# Fitting a nanobody to a PRC-barrel domain protein

How does a binder grip a surface that mixes charged side chains, small nonpolar patches and exposed backbone? Charges and backbone groups need partners to replace the water they lose, while nonpolar patches need a close fit. A nanobody faces that problem on a site of helices and loops in a PRC-barrel domain protein from Nocardioides. All structures and binding outcomes here are computed, and none is measured.

Target: MASTATDQSSLARLEDVDAVLAHASDDLTGQTVVDPNGHRVGEVDGLIIDLDERRARLLIVASGGQLGLARVRRLLPVDAVTRIDDRVHIEVAHEDVHSGAEYRPGVGPSPRYADVYAHYGYSPYWDASYVSPYFLRRT

Starting nanobody: DVQLVESGGGVVQPGGSLRLSCVASGYTSGIYAMGWYRQAPGKEREKVAHIRDGGKTNYADSAKGRFTISRDESKNTVYLQMNSLRPEDTAAYYCRAYDRSSGAFYWGQGTLVTVSS

A model of the two together, with the target as the first chain:
Amino acid sequence: MASTATDQSSLARLEDVDAVLAHASDDLTGQTVVDPNGHRVGEVDGLIIDLDERRARLLIVASGGQLGLARVRRLLPVDAVTRIDDRVHIEVAHEDVHSGAEYRPGVGPSPRYADVYAHYGYSPYWDASYVSPYFLRRT
Amino acid sequence: DVQLVESGGGVVQPGGSLRLSCVASGYTSGIYAMGWYRQAPGKEREKVAHIRDGGKTNYADSAKGRFTISRDESKNTVYLQMNSLRPEDTAAYYCRAYDRSSGAFYWGQGTLVTVSS
Repeated sequence: MASTATDQSSLARLEDVDAVLAHASDDLTGQTVVDPNGHRVGEVDGLIIDLDERRARLLIVASGGQLGLARVRRLLPVDAVTRIDDRVHIEVAHEDVHSGAEYRPGVGPSPRYADVYAHYGYSPYWDASYVSPYFLRRT
Repeated sequence: DVQLVESGGGVVQPGGSLRLSCVASGYTSGIYAMGWYRQAPGKEREKVAHIRDGGKTNYADSAKGRFTISRDESKNTVYLQMNSLRPEDTAAYYCRAYDRSSGAFYWGQGTLVTVSS
């Protein structure tokens, strides 16, 4: 069976819209992201949200910006999150995140959201076979 | 469109091995990534392993050290070598392909793996 439908018109960066998240605990902005070995991946710089359900679907993860390194933003599906305490723990290695396409809203072409899900091997949230991840179930 | 056909499922004793195959046909030149997913009775479908261009692989924790995903040179076939099988590995195993040119995901019909004594 093929799944070709996408409703990316309902996705937006939280800071670009006048919307309130259905669950305030979804807002991880400012928290440090660490991989399964405790390596720092970056920090949550923002959220891509689903305007229909007002749920976070992807994190904007920023890394670099010190020691002459450019600050780079990348999208990470919330499906990767396994635990949240004083940090955001993810199941994917920092190398997989840092090999993802750069997210540059308003400057140039952004990666297609489906490409982001495929990069990590997740199903997109708009797919009929989608299963709620830890992130969405914890509240 | 892309069609996916899985094979290699069956009944095996605990500690045994199976090799699953998934063959893609149709317009396959845009396939960027392929992977294996499974669904046990009463449970939600979960990622087992995937492989993308550049040979990069990713495994679920439950599969690490026991399962190996690989892809043939044509990129039309993906395999899952499953070793040291346990009863909790019993599930329907599904192949998925992502076609980057269209942005579409394709699923196979699944192959059943039963691990029991």

Numbering runs sequentially along each chain, without an antibody scheme. Every edit is to the nanobody, and each variant is compared with the template, the best design so far.

1. What does R96→G + S102→T + G103→H + F105→W do to CDR3? R96 hydrogen-bonds to the backbone of target Y122, and F105 rests against target A118 and P124. S102 and G103 only graze the target. The variant ranks worse, with no reliable pose. Removing one large side chain while enlarging others may disturb the loop's fit, but no single edit can be blamed.

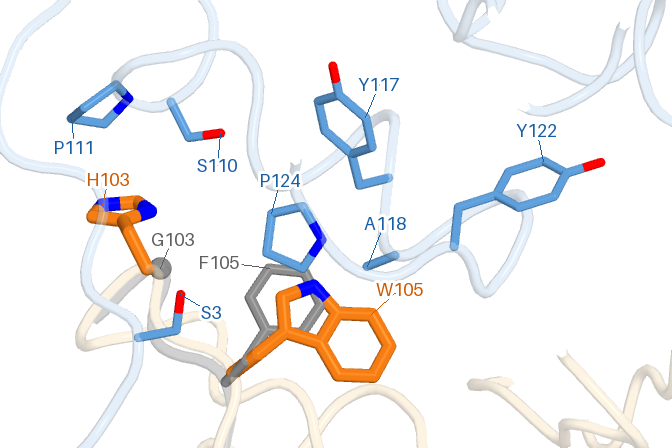
F105→W and G103→H near target Y117, A118 and P124, with old side chains gray, new ones orange and target residues blue. The close-ups each come from a single predicted structure, whose polar contacts are dashed; some don't hold up in repeat predictions, and the text doesn't count them.

2. How does Y32→H + R52→T fare? Y32, in CDR1, brushes target H119. R52, in CDR2, forms a salt bridge with target D96 and hydrogen-bonds to target S99 and the H119 backbone. This pair ranks worse, and its placement is uncertain. Threonine lacks arginine's reach and charge, which may matter in this template.

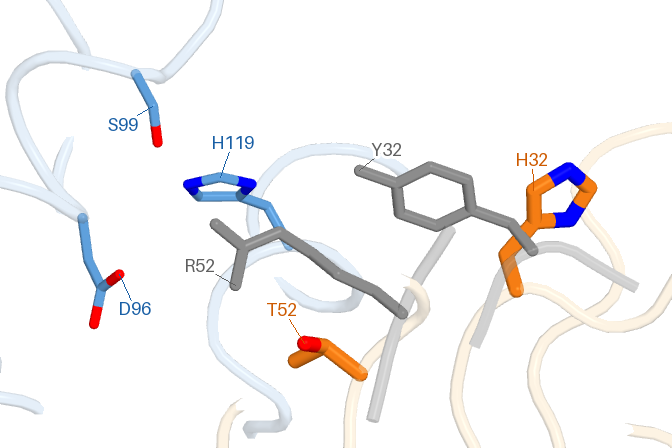
R52→T and Y32→H beside target D96, S99 and H119.

3. What about R52→Q + S101→Y? R52 holds the same polar network, while S101 in CDR3 hardly meets target R112. The result ranks worse, again without a dependable pose. Glutamine can hydrogen-bond but cannot form the salt bridge, though the bulky tyrosine could also be responsible.

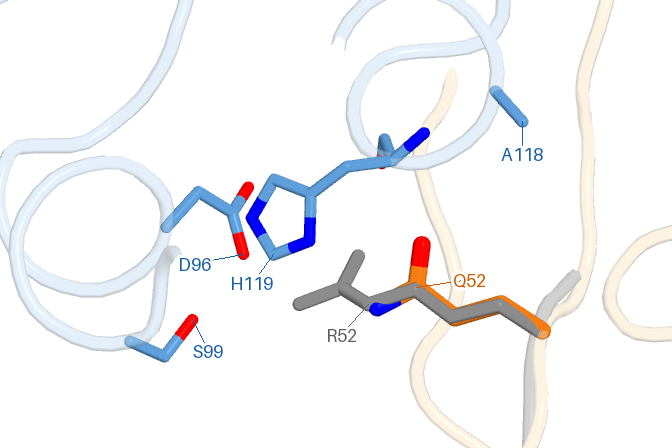
R52→Q near target D96, S99 and H119, with the variant laid onto the template's pose.

4. What follows from H50→W + N58→W + R100→H + A104→L? In CDR2, H50 bonds to the backbone of target H119 and lies against Y120 and G121, while N58 skims target V92 and D96. In CDR3, the R100 backbone bonds to target R112, and A104 touches target T4. The variant ranks far better and becomes the template. W50 bonds to the backbone of target A118 and covers G121, and H100 bonds to target D115. W58 and L104 make little contact. Nearby, nanobody R96 trades the target's Y122 backbone for a salt bridge with D127. Tryptophan plausibly suits this spot because it pairs a broad ring with a hydrogen-bond donor, but the edits share the credit.

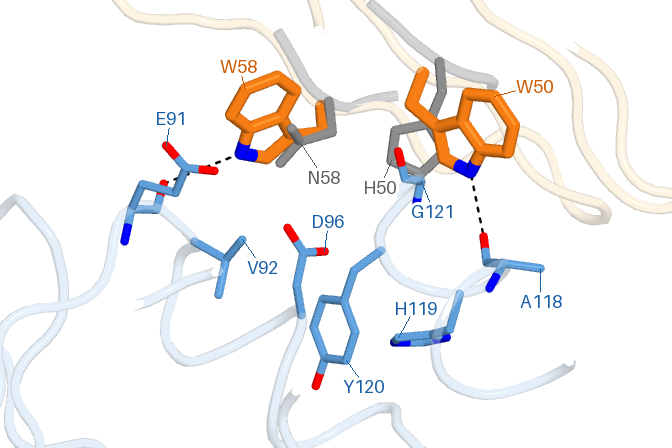
H50→W and N58→W with target E91, V92 and A118 through G121.

5. How does the new template take R96→E + Y98→F? R96 engages target S123 and D127. Y98, also in CDR3, lies on target A114, D115 and A118 and hydrogen-bonds to D115. The pair ranks far worse and yields no trustworthy pose. Glutamate would face another negative charge, and phenylalanine lacks tyrosine's hydroxyl, so either could hurt.

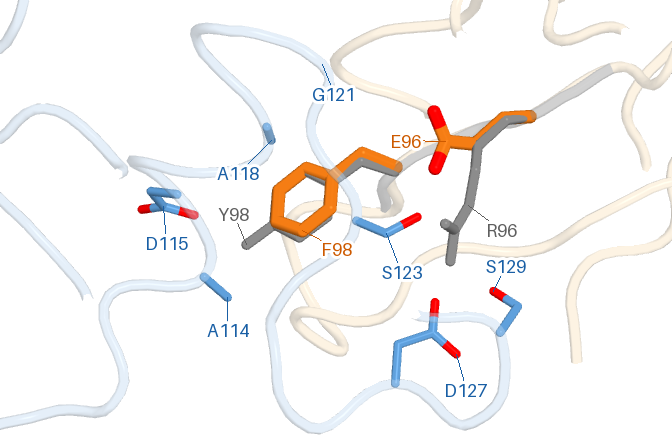
Y98→F and R96→E near target D115, S123 and D127, with the variant laid onto the template's pose.

6. Where does R52→K + Y98→S + G103→Y + F105→Y lead? R52 pairs with target D96, Y98 binds target D115, G103 grazes target A114, and F105 sits against target Y117, A118 and P124. It ranks far worse, with the pose unresolved. Serine gives up the ring covering the target helix, a plausible cost that cannot be separated from the other edits.

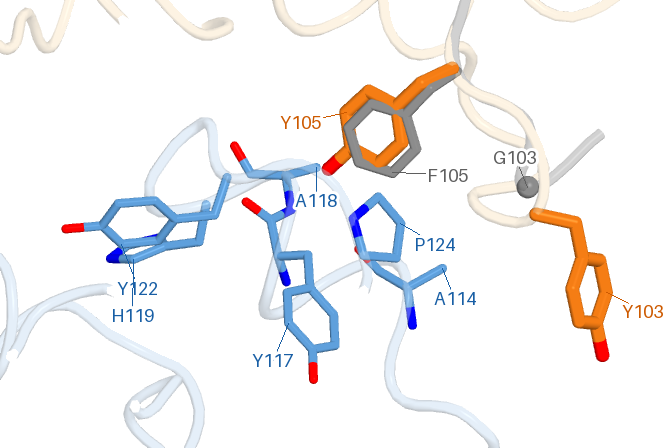
F105→Y and G103→Y near target A114, Y117, A118 and P124, with the variant laid onto the template's pose.

7. What happens with R52→Y + R96→T? These arginines form salt bridges with target D96 and D127, respectively. The variant ranks far worse, and no convincing pose emerges. Losing both charges together may be costly, or the replacements may simply fit poorly.

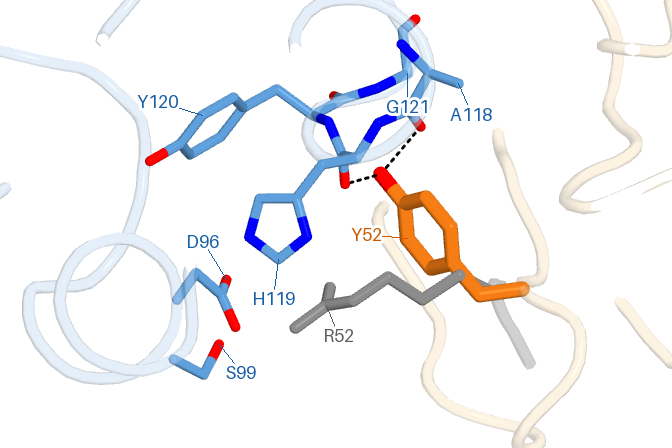
R52→Y beside target D96, S99 and H119.

8. And R52→V + D99→S? R52 still engages target D96, S99 and H119, whereas the nanobody's D99, in CDR3, has no steady partner. This one ranks better, and both edits carry forward. V52 keeps only packing against target H119, and the new serine makes no lasting contact. W58, however, now lies against target D96 and Y120 and bonds to the H119 backbone. The smaller valine may let it settle in, or removing a negative charge near an acidic target may help. Either way, this design can do without the arginine.

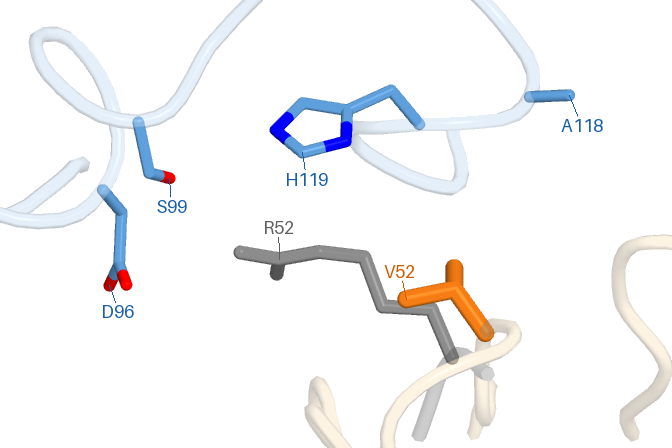
R52→V next to target D96, S99 and H119.

9. What is the effect of W50→H + L104→K? W50 bonds to the backbone of target A118 and covers G121, while L104 has no consistent contact. The variant ranks far worse and cannot be placed reliably. Shrinking the ring is the likelier cause, since it is the one engaging the target, though lysine may contribute.

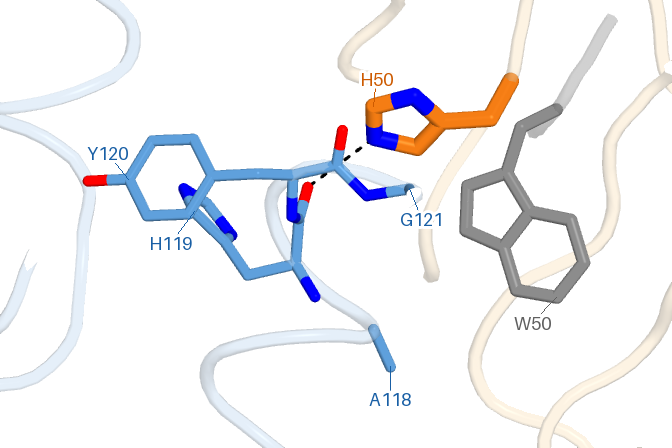
W50→H alongside target A118 through G121.

10. How does V52→R + R96→L compare? V52 leans on target H119, and R96 binds target S123 and D127. The pair ranks better and forms the next template. R52 recovers its bonds to target D96, S99 and H119, while W58 lets go of D96 and H119. L96 packs against target S123, whose backbone gains a hydrogen bond from framework Y37, and W50 now presses on target A118. Leucine may allow a closer fit, but its effect is entangled with the restored arginine's.

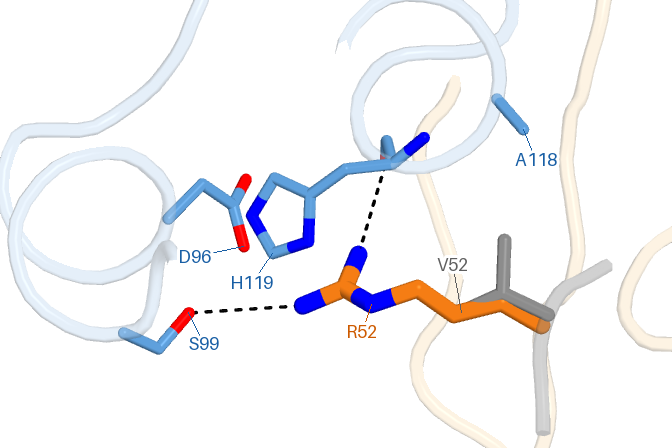
V52→R with target D96, S99 and H119.

11. What comes of K56→Y + W58→S in CDR2? K56 forms a salt bridge with target D96, and W58 packs on target E91 and bonds to its backbone. The ranking is about the same, so the template stays. Y56 hydrogen-bonds to target D96 and rests against it, while S58 only brushes target Y120. Either the old contacts add little or tyrosine makes up for them.

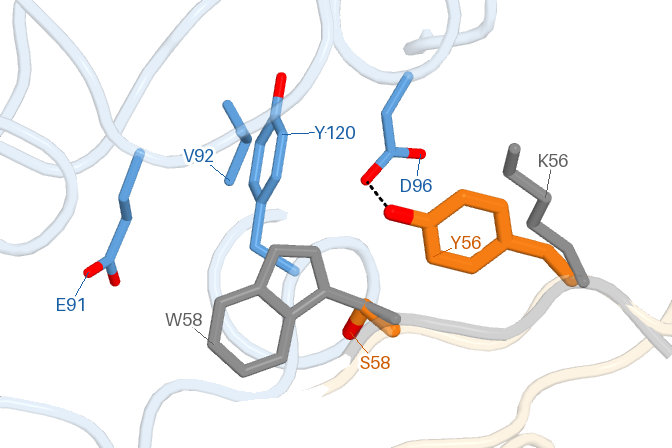
W58→S and K56→Y near target E91, V92, D96 and Y120.

12. What if the pair is W50→H + W58→S? W50 covers target A118 and G121, and W58 meets target E91. Now the variant ranks far worse. Neither new residue holds a steady contact, and K56 loses its salt bridge to target D96. Since W58→S is tolerated alongside K56→Y, suspicion falls mainly on position 50.

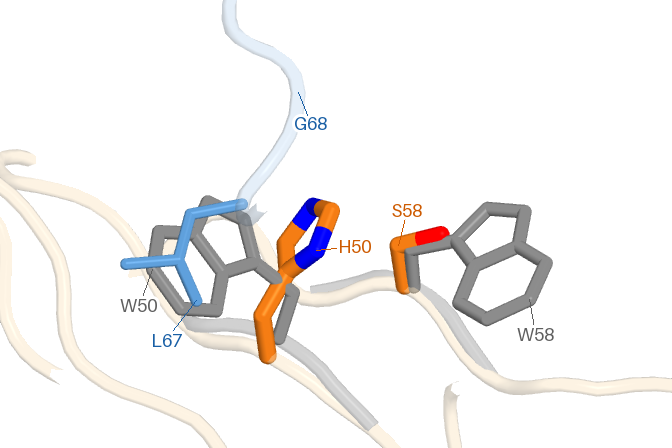
W50→H and W58→S with target L67 and G68, the old binder laid onto the new pose.

13. How does W50→H + L104→K play out on this template? W50 has the same partners, and L104 now touches target A5. Here too it ranks far worse. H50 bonds to the backbone of target Y120 and packs on Y120 and G121 but misses A118, and K104 finds no stable partner. Histidine can evidently bond here, so tryptophan's advantage probably lies in its wider coverage.

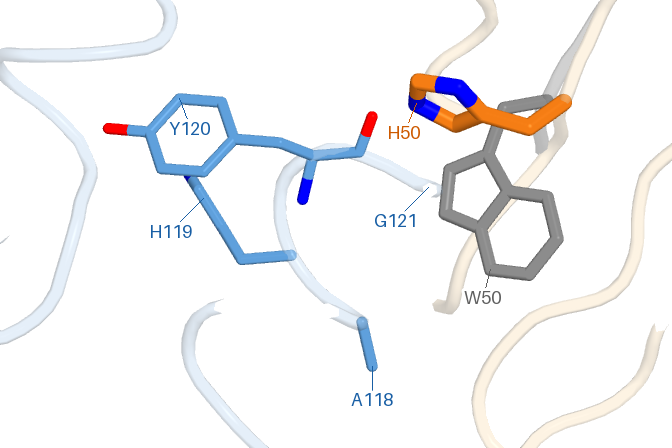
W50→H against target A118, H119, Y120 and G121.

14. What does A33→L + Y98→I bring? A33, in CDR1, just reaches target A118. Y98 bonds to target R112 and D115 and lies over A114 and A118. The variant ranks far worse, with no credible pose. Isoleucine has neither a flat ring nor a hydroxyl, and leucine may crowd the same helix.

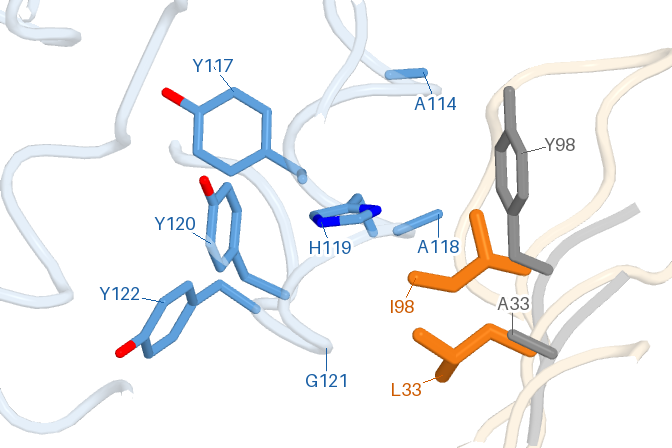
Y98→I and A33→L near target A114, Y117 and A118, with the variant laid onto the template's pose.

15. Where does K56→Y + H100→R land? K56 pairs with target D96, and H100 bonds to target R112 through its own backbone. It ranks about level with the template, which is kept. Y56 has no steady contact this time, and R100 only grazes target D115. Neither original side chain appears essential.

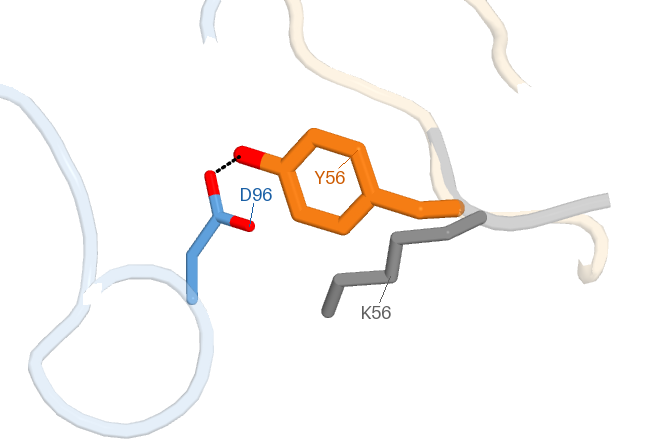
K56→Y near target D96.

16. What about Y32→M + G103→D? Y32 rests on target A118, and G103 skims target R112 and A114. The ranking hardly moves, and the template stands. M32 makes no lasting contact, while D103 lightly touches target A5, A114 and D115. Both positions probably sit at the interface's forgiving edge.

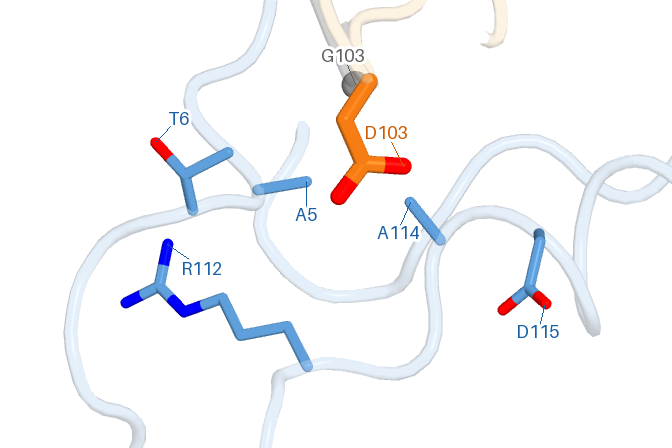
G103→D near target A5, R112, A114 and D115.

The best design is variant 10, which ranks far better than the start and has a confidently predicted interface. It carries H50→W + N58→W + R96→L + D99→S + R100→H + A104→L, with R52 restored.

Final nanobody: DVQLVESGGGVVQPGGSLRLSCVASGYTSGIYAMGWYRQAPGKEREKVAWIRDGGKTWYADSAKGRFTISRDESKNTVYLQMNSLRPEDTAAYYCLAYSHSSGLFYWGQGTLVTVSS

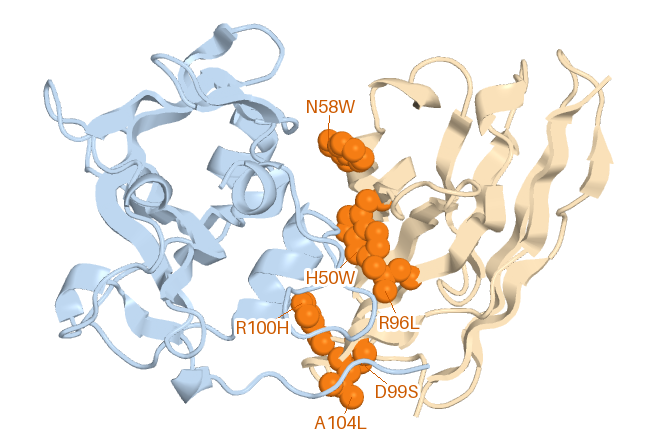
The final complex, with the target pale blue, the nanobody pale orange and side chains that differ from the start as orange spheres.

The predictions favor a binder that covers the target's A114–Y120 helix and the following loop with aromatic rings while bonding to exposed backbone. The clearest preference is tryptophan at nanobody position 50, over target A118 and G121. Y98 supplies a ring and hydroxyl near target D115, and F105 packs against target Y117, A118 and P124, though neither is tested alone. Framework Y37 and K47 add bonds to the target backbone.

Arginine at nanobody position 52, facing target D96, works well with leucine at 96, although valine at 52 can also serve. Positions 32, 56, 58, 100 and 103 tolerate the occasional swap. The predictions argue against shrinking W50 or replacing Y98 or F105 and, more tentatively, against glycine, threonine or glutamate at position 96.